Researcher: The target is a DUF6881 domain-containing protein from Caulobacteraceae: MRYVRARWPELEVPEGQPLWLLYELDDAADAVTRSVDLFPDGSVARNSIEIEERNGTPCPSLIDLSLAEGFADADLIEISSAEFEAAWAKGMDRPFWSAG

The starting design is a 79-residue minibinder: RELTAEERKMSRFERRRLRYRLTFRYLLRRNPAFRAGFFEAARRVNGDEPLGPWDQQLVFRRVVSELGIPPPTDEELAQ

Predicted starting complex, target first:
């Protein structure tokens, strides 16, 4: 597993969107498996394929492209597994688009 | 939902990629509010230049959240 963070692409972060997005990358699966959103107010949300599929509704809350394509234009910063796990532990389960 | 013959041959991750592409195309074609919101948000990110794929996914997420657009049903995606 590799762990990275990226900044929200808009200069001014829209209300309700994170400033930093953390990703767990599985190179063998060529996919993102978990994510953590760090919001400007200090709140933390987390998501995973398991969290999204819990409600049976697919949503584009992870990078749902191959790693090469999905991050082609991203400025990724490597982070440690310990940094990712600490953020993950603080996060609330939040599928981005599950209607319920 | 019942998988198509093509979907049965795909990995879990490949099916998610397909559904993302179908959903994005459906909303651009069939939801004028999504279409207008997406291009407005895209302009704020990169002006008149095309978005790369990561930016597109984040703008997509932002717009569906801001407009309260529900996920399309399988029937809608089949249109």
């Amino acid at each position: 597993m590799r762990y990275v963070r990226a900044r929200w692409p808009e200069l001014e972060v829209p209300e309700g969107q994170p400033l930093w997005l953390l990703y767990e990358l599985d190179d063998a699966a060529d996919a993102v498996t978990r994510s953590v959103d760090l919001f400007p107010d200090g709140s933390v949300a987390r998501n995973s394929i398991e969290i999204e599929e819990r409600n049976g509704t697919p949503c584009p809350s992870l990078i749902d492209l191959s790693l090469a394509e999905g991050f082609a234009d991203a400025d990724l910063i490597e982070i440690s597994s310990a940094e990712f796990e600490a953020a993950w532990a603080k996060g609330m389960d939040r599928p981005f688009w599950s209607a319920g | 939902r019942e998988l198509t013959a093509e979907e049965r041959k795909m990995s879990r991750f490949e099916r998610r990629r397909l559904r993302y592409r179908l959903t994005f195309r459906y909303l651009l074609r069939r939801n004028p509010a999504f279409r207008a919101g997406f291009f407005e948000a895209a302009r704020r990110v990169n002006g008149d230049e095309p978005l790369g794929p990561w930016d597109q996914q984040l703008v997509f997420r932002r717009v569906v959240s801001e407009l309260g657009i529900p996920p399309p049903t399988d029937e809608e995606l089949a249109q």

How does it sit?

Modeller: Every structure and binding effect here is computed, and none is a laboratory measurement. The binder's second helix lays Phe13 against target Ala29, Ala31 and Ile49, while Arg12, Arg16 and Arg21 pair with acidic target side chains. Its fourth helix sets Trp54 and Leu58 among hydrophobic target residues, with Arg61 and Arg62 forming salt bridges farther along. Its tail runs past target Trp97.

Researcher: The first trial on this binder puts alanine in place of Arg19, glycine in place of Arg62 and lysine in place of Glu66. What do the originals touch?

Modeller: Arg19 rests on target Pro58. Arg62 meets target Trp8, Pro14 and Gln17 and pairs with Glu10, while Glu66 grazes target Pro14. Predicted binding is unchanged, so the starting design remains the current lead. The replacements make little or no contact, but binder Arg44 picks up target Glu10, which may compensate.

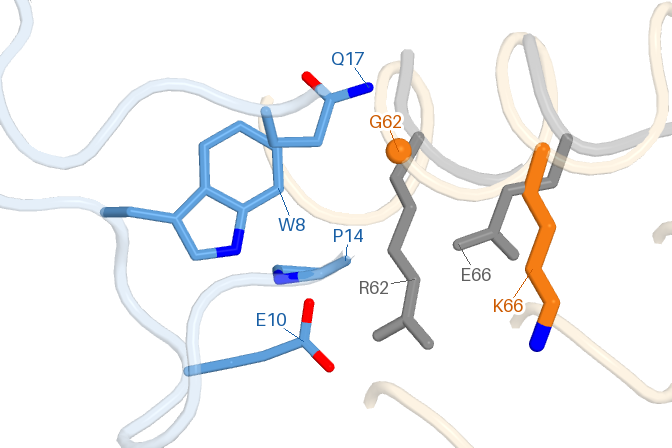
Glycine in place of Arg62 and lysine in place of Glu66 near target Trp8, Glu10, Pro14 and Gln17, with old side chains gray, new ones orange and target residues blue. In every panel, a dashed line is a polar contact in that particular model; the text follows the consensus of the predictions, so the two can differ.

Researcher: What about asparagine in place of Trp54?

Modeller: Trp54 nestles among target Ala6, Pro9, Leu21, Ile63, Phe71 and Ala74, and hydrogen-bonds to Tyr23, Gly70 and Asp73. Predicted affinity stays about level, and the substitution is not kept. Asn54 only brushes target Leu65, Gly70 and Phe71. The contacts don't explain why losing so much costs so little.

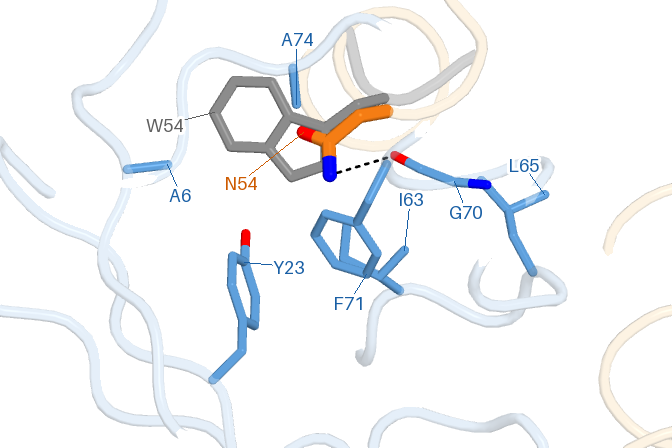
Asparagine in place of Trp54, with target Ala6, Tyr23, Ile63 and Phe71.

Researcher: And glutamate in place of Arg19, which leans on target Pro58?

Modeller: The calculation has no real preference, so the current lead stands. Glu19 makes no lasting contact. Since even a charge reversal is tolerated, the position probably contributes little.

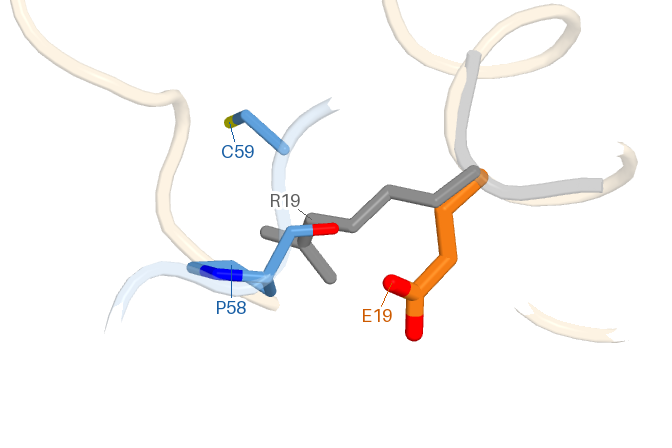
Glutamate in place of Arg19, beside target Pro58 and Cys59.

Researcher: How does valine in place of Phe60 fare?

Modeller: Phe60 lies against target Pro60 and Trp97. Predicted binding is essentially the same, and phenylalanine stays. Valine reaches neither partner, suggesting that this ring's packing is dispensable here.

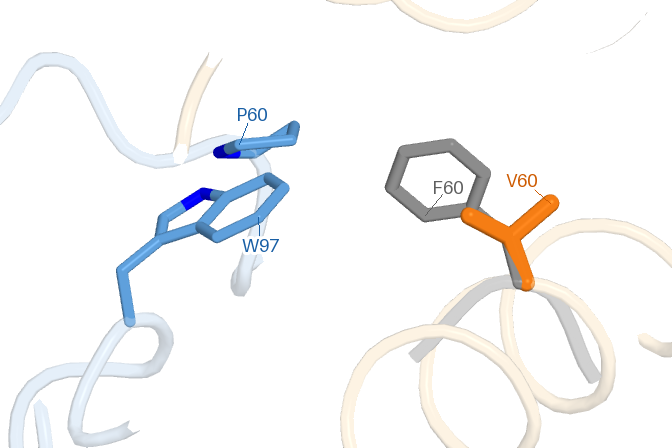
Valine in place of Phe60, near target Pro60 and Trp97.

Researcher: What happens with arginine in place of Leu27?

Modeller: Leu27, on the second helix, has no regular contact with the target. The substitution is expected to reduce affinity sharply and is dropped. The variant has no reliably predicted placement on the target. Leucine may support the binder's own fold, which a charged side chain could disturb.

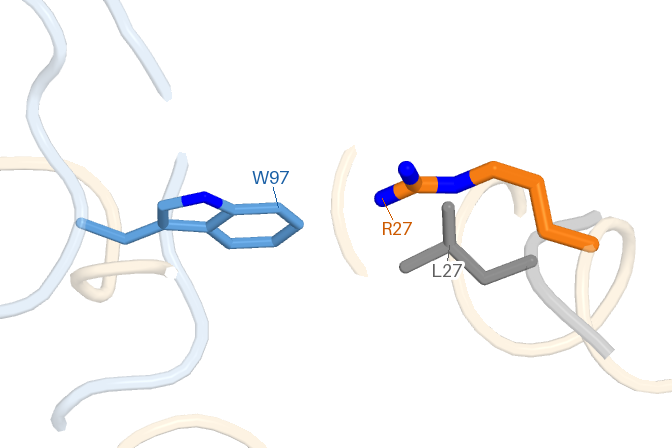
Arginine in place of Leu27, with the variant overlaid on the earlier pose and target Trp97 drawn.

Researcher: Next comes phenylalanine in place of Pro53, aspartate in place of Leu58 and tryptophan in place of Phe60.

Modeller: Pro53 touches target Glu69, Leu58 sits against target Trp8, Pro9 and Leu21, and Phe60 meets target Pro60 and Trp97. The trio comes out far behind in the prediction and is discarded. The binding arrangement is too uncertain to read contacts from. A carboxylate facing a hydrophobic patch is a plausible cause, but the three effects cannot be separated.

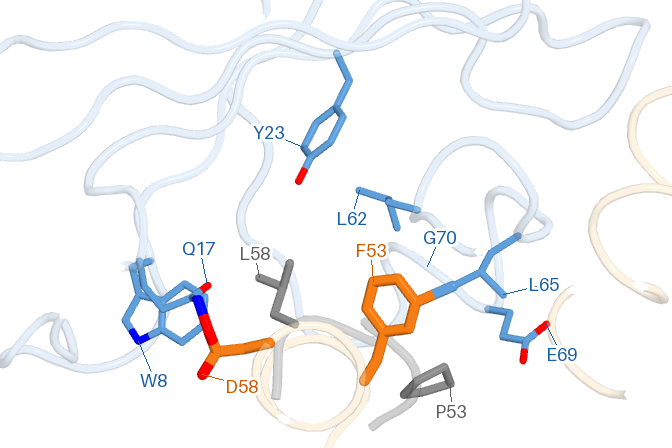
Phenylalanine in place of Pro53 and aspartate in place of Leu58, with target Trp8, Tyr23, Leu65 and Glu69.

Researcher: Suppose we have alanine in place of Pro53, glutamate in place of Leu58 and lysine in place of Arg61.

Modeller: Pro53 and Leu58 have the partners just described. Arg61 pairs with target Asp37, hydrogen-bonds to Gln17 and touches Pro18 and Phe96. Predicted affinity is much lower, so none is kept. Ala53 contacts target Gly70 and Asp73, Glu58 touches target Trp8 and hydrogen-bonds to Tyr23, and Lys61 retains only target Phe96. Burying an acid may again be costly, though the lost salt bridge or proline could also matter.

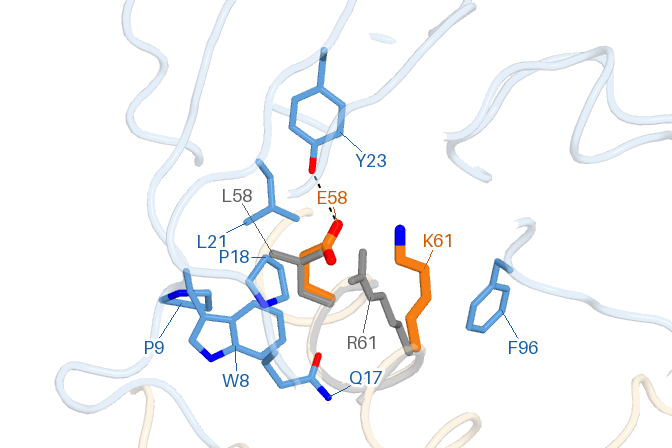
Lysine in place of Arg61 and glutamate in place of Leu58, with target Trp8, Gln17, Tyr23 and Phe96.

Researcher: Does serine in place of Arg19, the residue against target Pro58, make a difference?

Modeller: Predicted binding holds steady, and the current lead is retained. Serine has no consistent partner. Together with the alanine and glutamate variants, this suggests a permissive position.

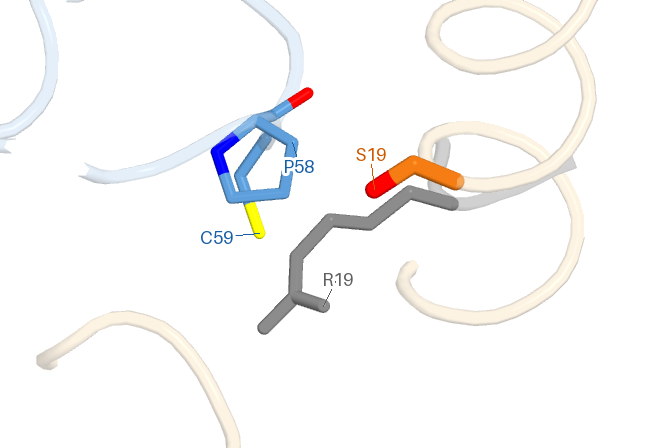
Serine in place of Arg19, beside target Pro58 and Cys59.

Researcher: What of arginine in place of Ser65?

Modeller: Ser65, late in the fourth helix, just skims target Gln17. The substitution is expected to enhance affinity, and this variant becomes the current lead. Arg65 lies against target Arg94 and Phe96. Two positive charges come close, but arginine's long chain and flat tip pack well against aromatic rings and other arginines, which may outweigh the repulsion.

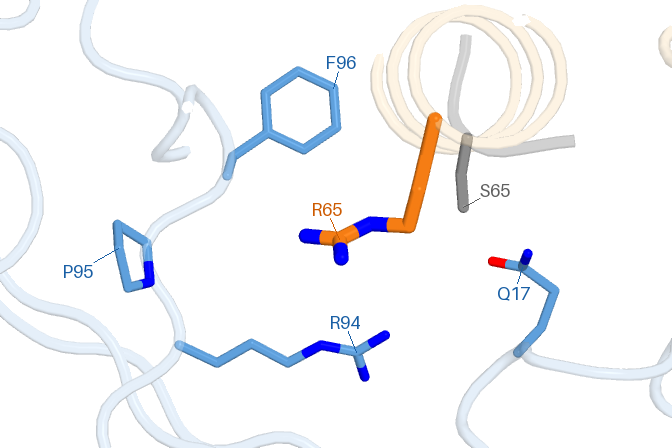
Arginine in place of Ser65, with target Gln17, Arg94, Pro95 and Phe96.

Researcher: With Arg65 carried forward, what does leucine in place of Ala41 do?

Modeller: Ala41, on the third helix, makes no persistent target contact. Leucine is disfavored by the calculation and is left out. It finds no partner either, while binder Val45 loses its contact with target Pro9. The extra bulk might shift the binder's helices.

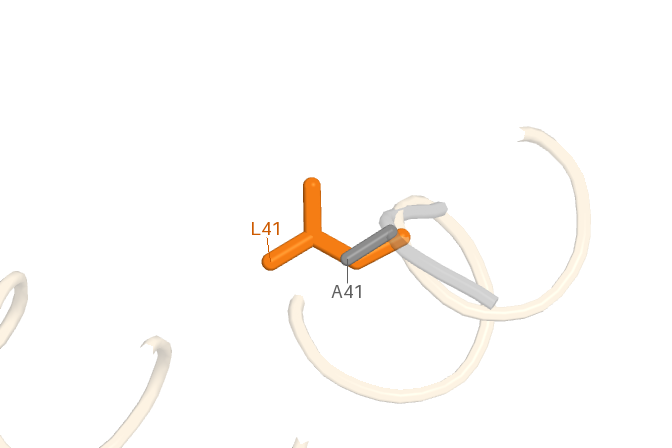
Leucine in place of Ala41, with no target residue near enough to draw.

Researcher: And leucine in place of Arg17?

Modeller: Arg17 hydrogen-bonds to the backbone of target Asp30 and runs along Asp64, Leu65 and Ser66. Predicted affinity is lower, so arginine stays. Leucine only grazes target Asp64 and Leu65. This acidic stretch seems to suit a long, positively charged hydrogen-bond donor.

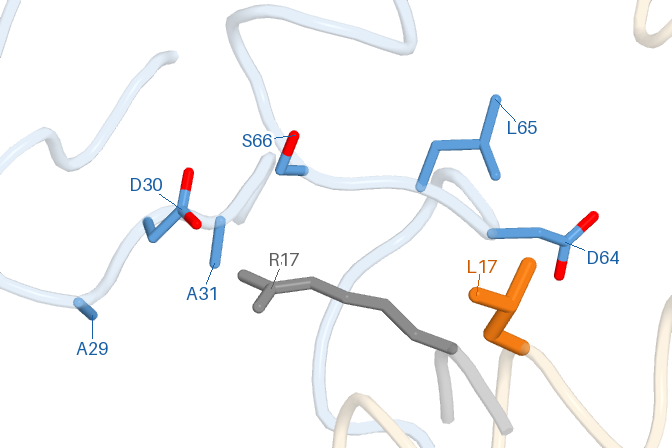
Leucine in place of Arg17, with target Asp30, Asp64, Leu65 and Ser66.

Researcher: How about alanine in place of Lys9?

Modeller: Lys9, in the first helix, does not engage the target. Predicted binding is unchanged, and the substitution is not adopted. Alanine also stays clear, as fits a position outside the interface.

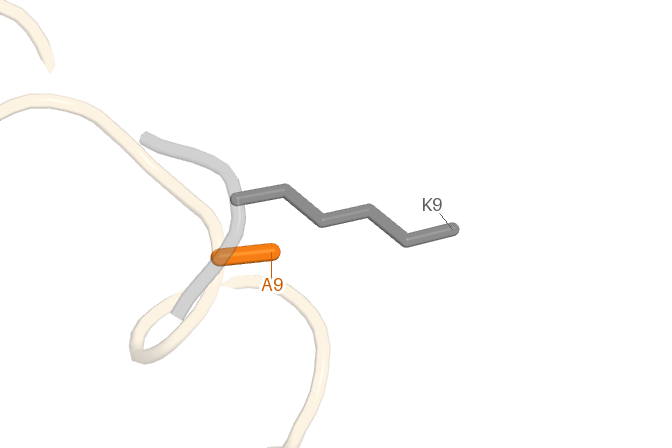
Alanine in place of Lys9, with no target residue within drawing range.

Researcher: Now take glutamate in place of Thr23, leucine in place of Ala41 and lysine in place of Arg61.

Modeller: In the current lead, Thr23 touches target Cys59, Ala41 has no partner and Arg61 rests on target Phe96. Predicted binding is greatly reduced, and the set is rejected. Glu23 brushes target Trp97 and Leu41 brushes target Glu10. Lys61 contacts target Pro60, Leu62 and Phe96 and pairs with Asp64, so a new salt bridge is no guarantee of a gain. Leu41 is unfavorable alone and may account for part of the loss.

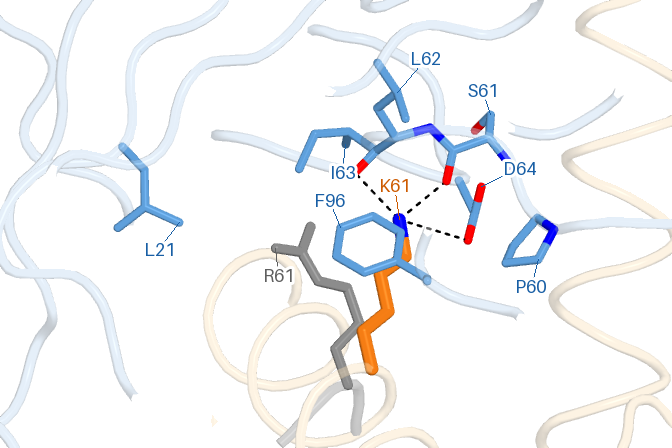
Lysine in place of Arg61, with target Pro60, Leu62, Asp64 and Phe96.

Researcher: What about lysine in place of Pro53, glutamate in place of Val64 and valine in place of Ile69?

Modeller: Pro53 meets target Glu69, Val64 lies on target Phe96 and Trp97, and Ile69 lightly touches target Trp97. The calculation strongly disfavors this combination, leaving the current lead as it is. Lys53 reaches target Leu65 and Glu69, but Glu64 and Val69 have no stable partners. Binder Trp54 and Asp55 also lose their backbone hydrogen bonds to target Asp73. Either those losses or the missing packing on the aromatic pair could be responsible.

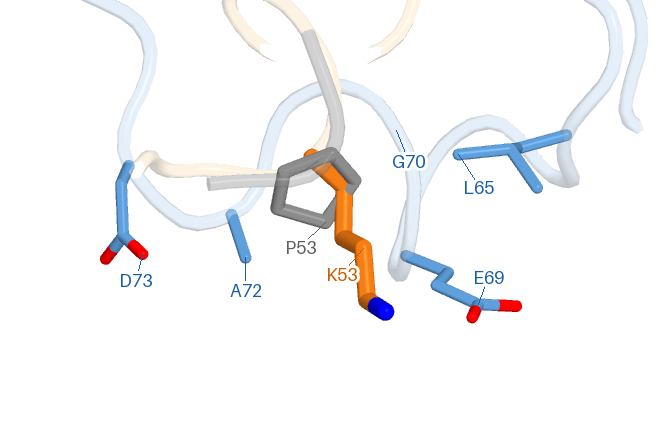
Lysine in place of Pro53, with target Leu65, Glu69, Gly70 and Asp73.

Researcher: Consider serine in place of Arg44, tyrosine in place of Arg65 and aspartate in place of Pro71.

Modeller: Arg44 pairs with target Glu10, Arg65 lies on target Arg94 and Phe96, and Pro71 touches target Pro58 and Trp97. This variant comes out behind in the prediction and is set aside. Ser44 hydrogen-bonds to target Glu10, Tyr65 turns to target Gly16, and Asp71 hydrogen-bonds to target Thr57 while keeping Trp97. Giving up Arg65's packing may contribute, though this trial does not isolate it.

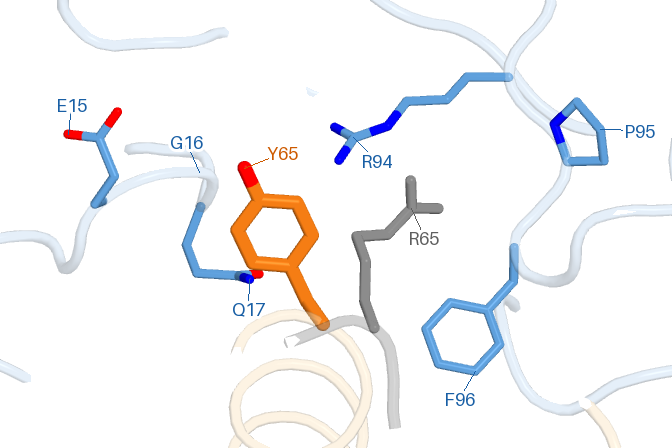
Tyrosine in place of Arg65, with target Gly16, Gln17, Arg94 and Phe96.

Researcher: And lysine in place of Pro70, in the tail?

Modeller: Pro70 makes only glancing contact with target Trp97. Predicted affinity is about the same, so proline remains. Lys70 reaches target Gly100, but touching that chain end apparently adds little.

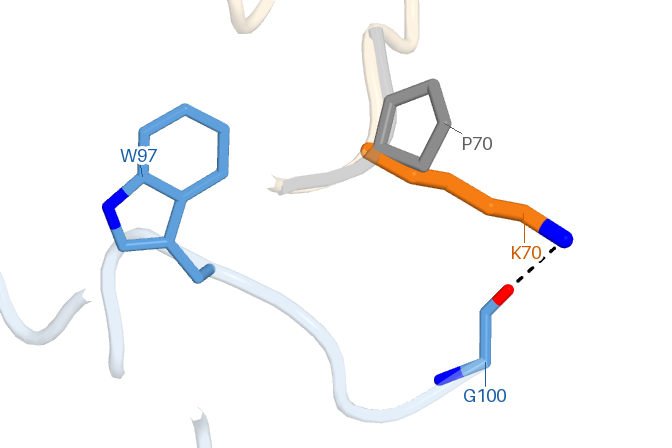
Lysine in place of Pro70, near target Trp97 and Gly100.

Researcher: What does isoleucine in place of Arg65 do on its own?

Modeller: Arg65 has its contacts with target Arg94 and Phe96, like charge included. Predicted binding is reduced, and arginine is retained. Isoleucine keeps target Phe96 but loses Arg94. Reaching both residues seems to matter more than removing the repulsion.

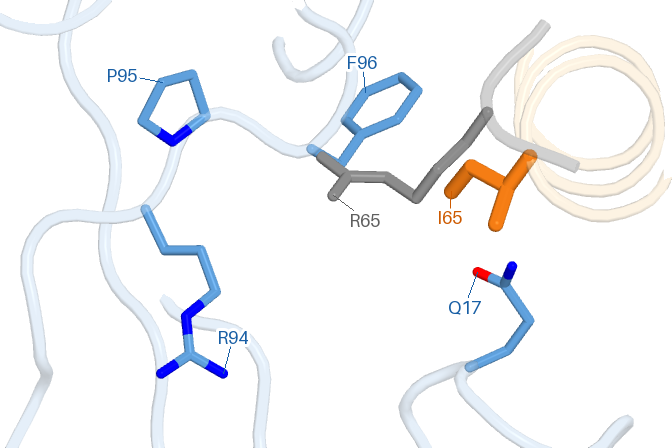
Isoleucine in place of Arg65, with target Gln17, Arg94, Pro95 and Phe96.

Researcher: How does asparagine in place of Trp54 fare now that Arg65 is present?

Modeller: Here Trp54 contacts target Ala6, Leu21, Tyr23, Phe71 and Ala74, with backbone hydrogen bonds to Gly70 and Asp73. Predicted affinity is lower, so tryptophan stays. Asn54 keeps only target Gly70 and Phe71, and binder Asp55 loses its hydrogen bond to target Asp73. Lost packing is a plausible cause, but the same substitution is neutral in the starting design, so the ring's value appears to depend on context.

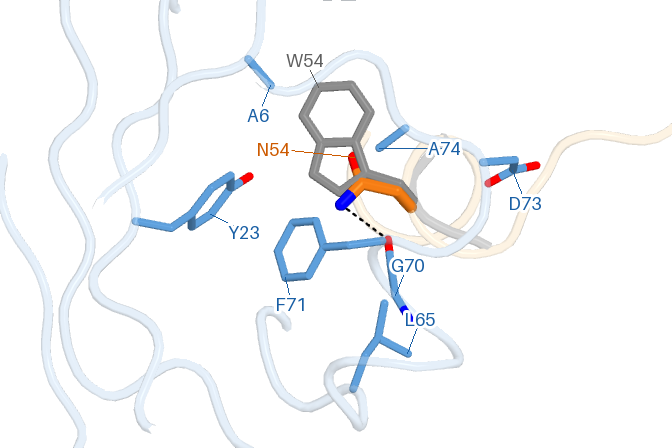
Asparagine in place of Trp54, with target Tyr23, Gly70, Phe71 and Asp73.

Researcher: What about arginine in place of Glu2, leucine in place of Asp55 and histidine in place of Gln57?

Modeller: Glu2 has no target partner. Asp55 touches target Pro9 and makes a backbone hydrogen bond to Asp73, which brings two acids close together. Gln57 rests on target Ile63. The combination is favored by the calculation and becomes the current lead. Arg2 stays out of contact, while Leu55 keeps both interactions without the negative charge. His57 packs against target Ser61 and Ile63 and hydrogen-bonds to the Ser61 backbone, and binder Gly52 gains a backbone hydrogen bond to target Asp73. Less repulsion and added hydrogen bonding could both help, but no substitution can be credited alone.

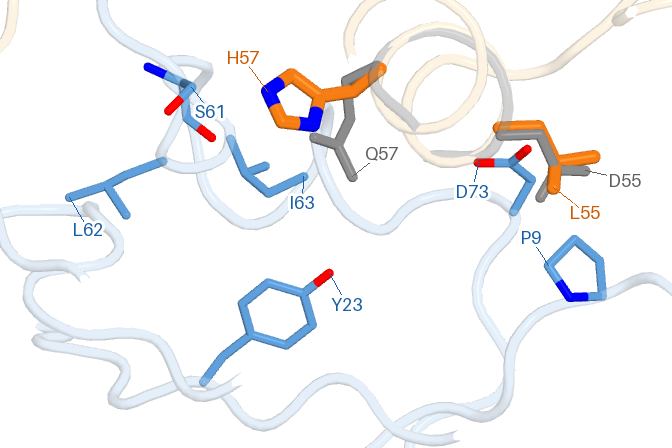
Histidine in place of Gln57 and leucine in place of Asp55, with target Pro9, Ser61, Ile63 and Asp73.

Researcher: Which design is best overall?

Modeller: The one carrying Arg2, Leu55, His57 and Arg65. It comes out far ahead of the start in the prediction, with a confidently modelled interface. Its sequence is: RRLTAEERKMSRFERRRLRYRLTFRYLLRRNPAFRAGFFEAARRVNGDEPLGPWLQHLVFRRVVRELGIPPPTDEELAQ

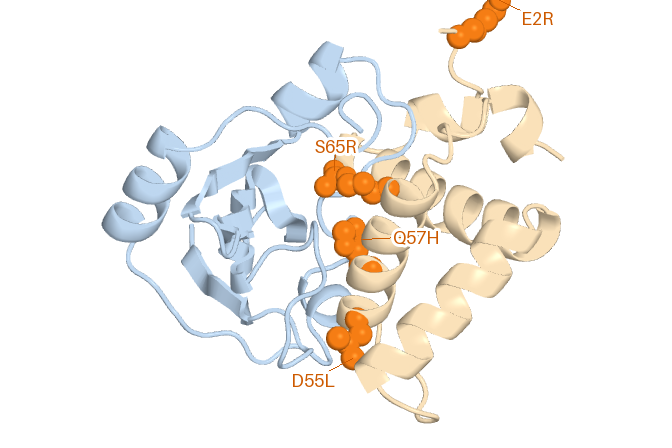
The whole final complex, with the target pale blue, the binder pale orange and side chains that differ from the start as orange spheres.

Researcher: So what does this target want from a binder?

Modeller: The predictions favor a positively charged second helix facing the target's acids, and a fourth helix that combines hydrophobic packing with long basic side chains. Single substitutions support binder Arg17 beside target Asp30 and Asp64, Arg65 against target Arg94 and Phe96, and, once Arg65 is present, Trp54 by target Tyr23 and Phe71. They also favor keeping Leu27 and a small Ala41, which probably act through the fold.

Evidence from combinations is less certain. It favors binder Pro53, hydrophobic Leu58 by target Trp8 and Pro9, Arg61 near target Asp37, and Val64 on target Phe96 and Trp97, along with uncharged Leu55 beside target Asp73 and His57 at target Ser61. Binder Arg12, Phe13, Arg16 and Arg21 also carry the modelled interface but are untested, while positions 9, 19, 60 and 70 tolerate the changes tried.

The predictions argue against acids at binder positions 58 and 64, arginine at 27, extra bulk at 41, and trading Arg17 or Arg65 for a shorter hydrophobic side chain.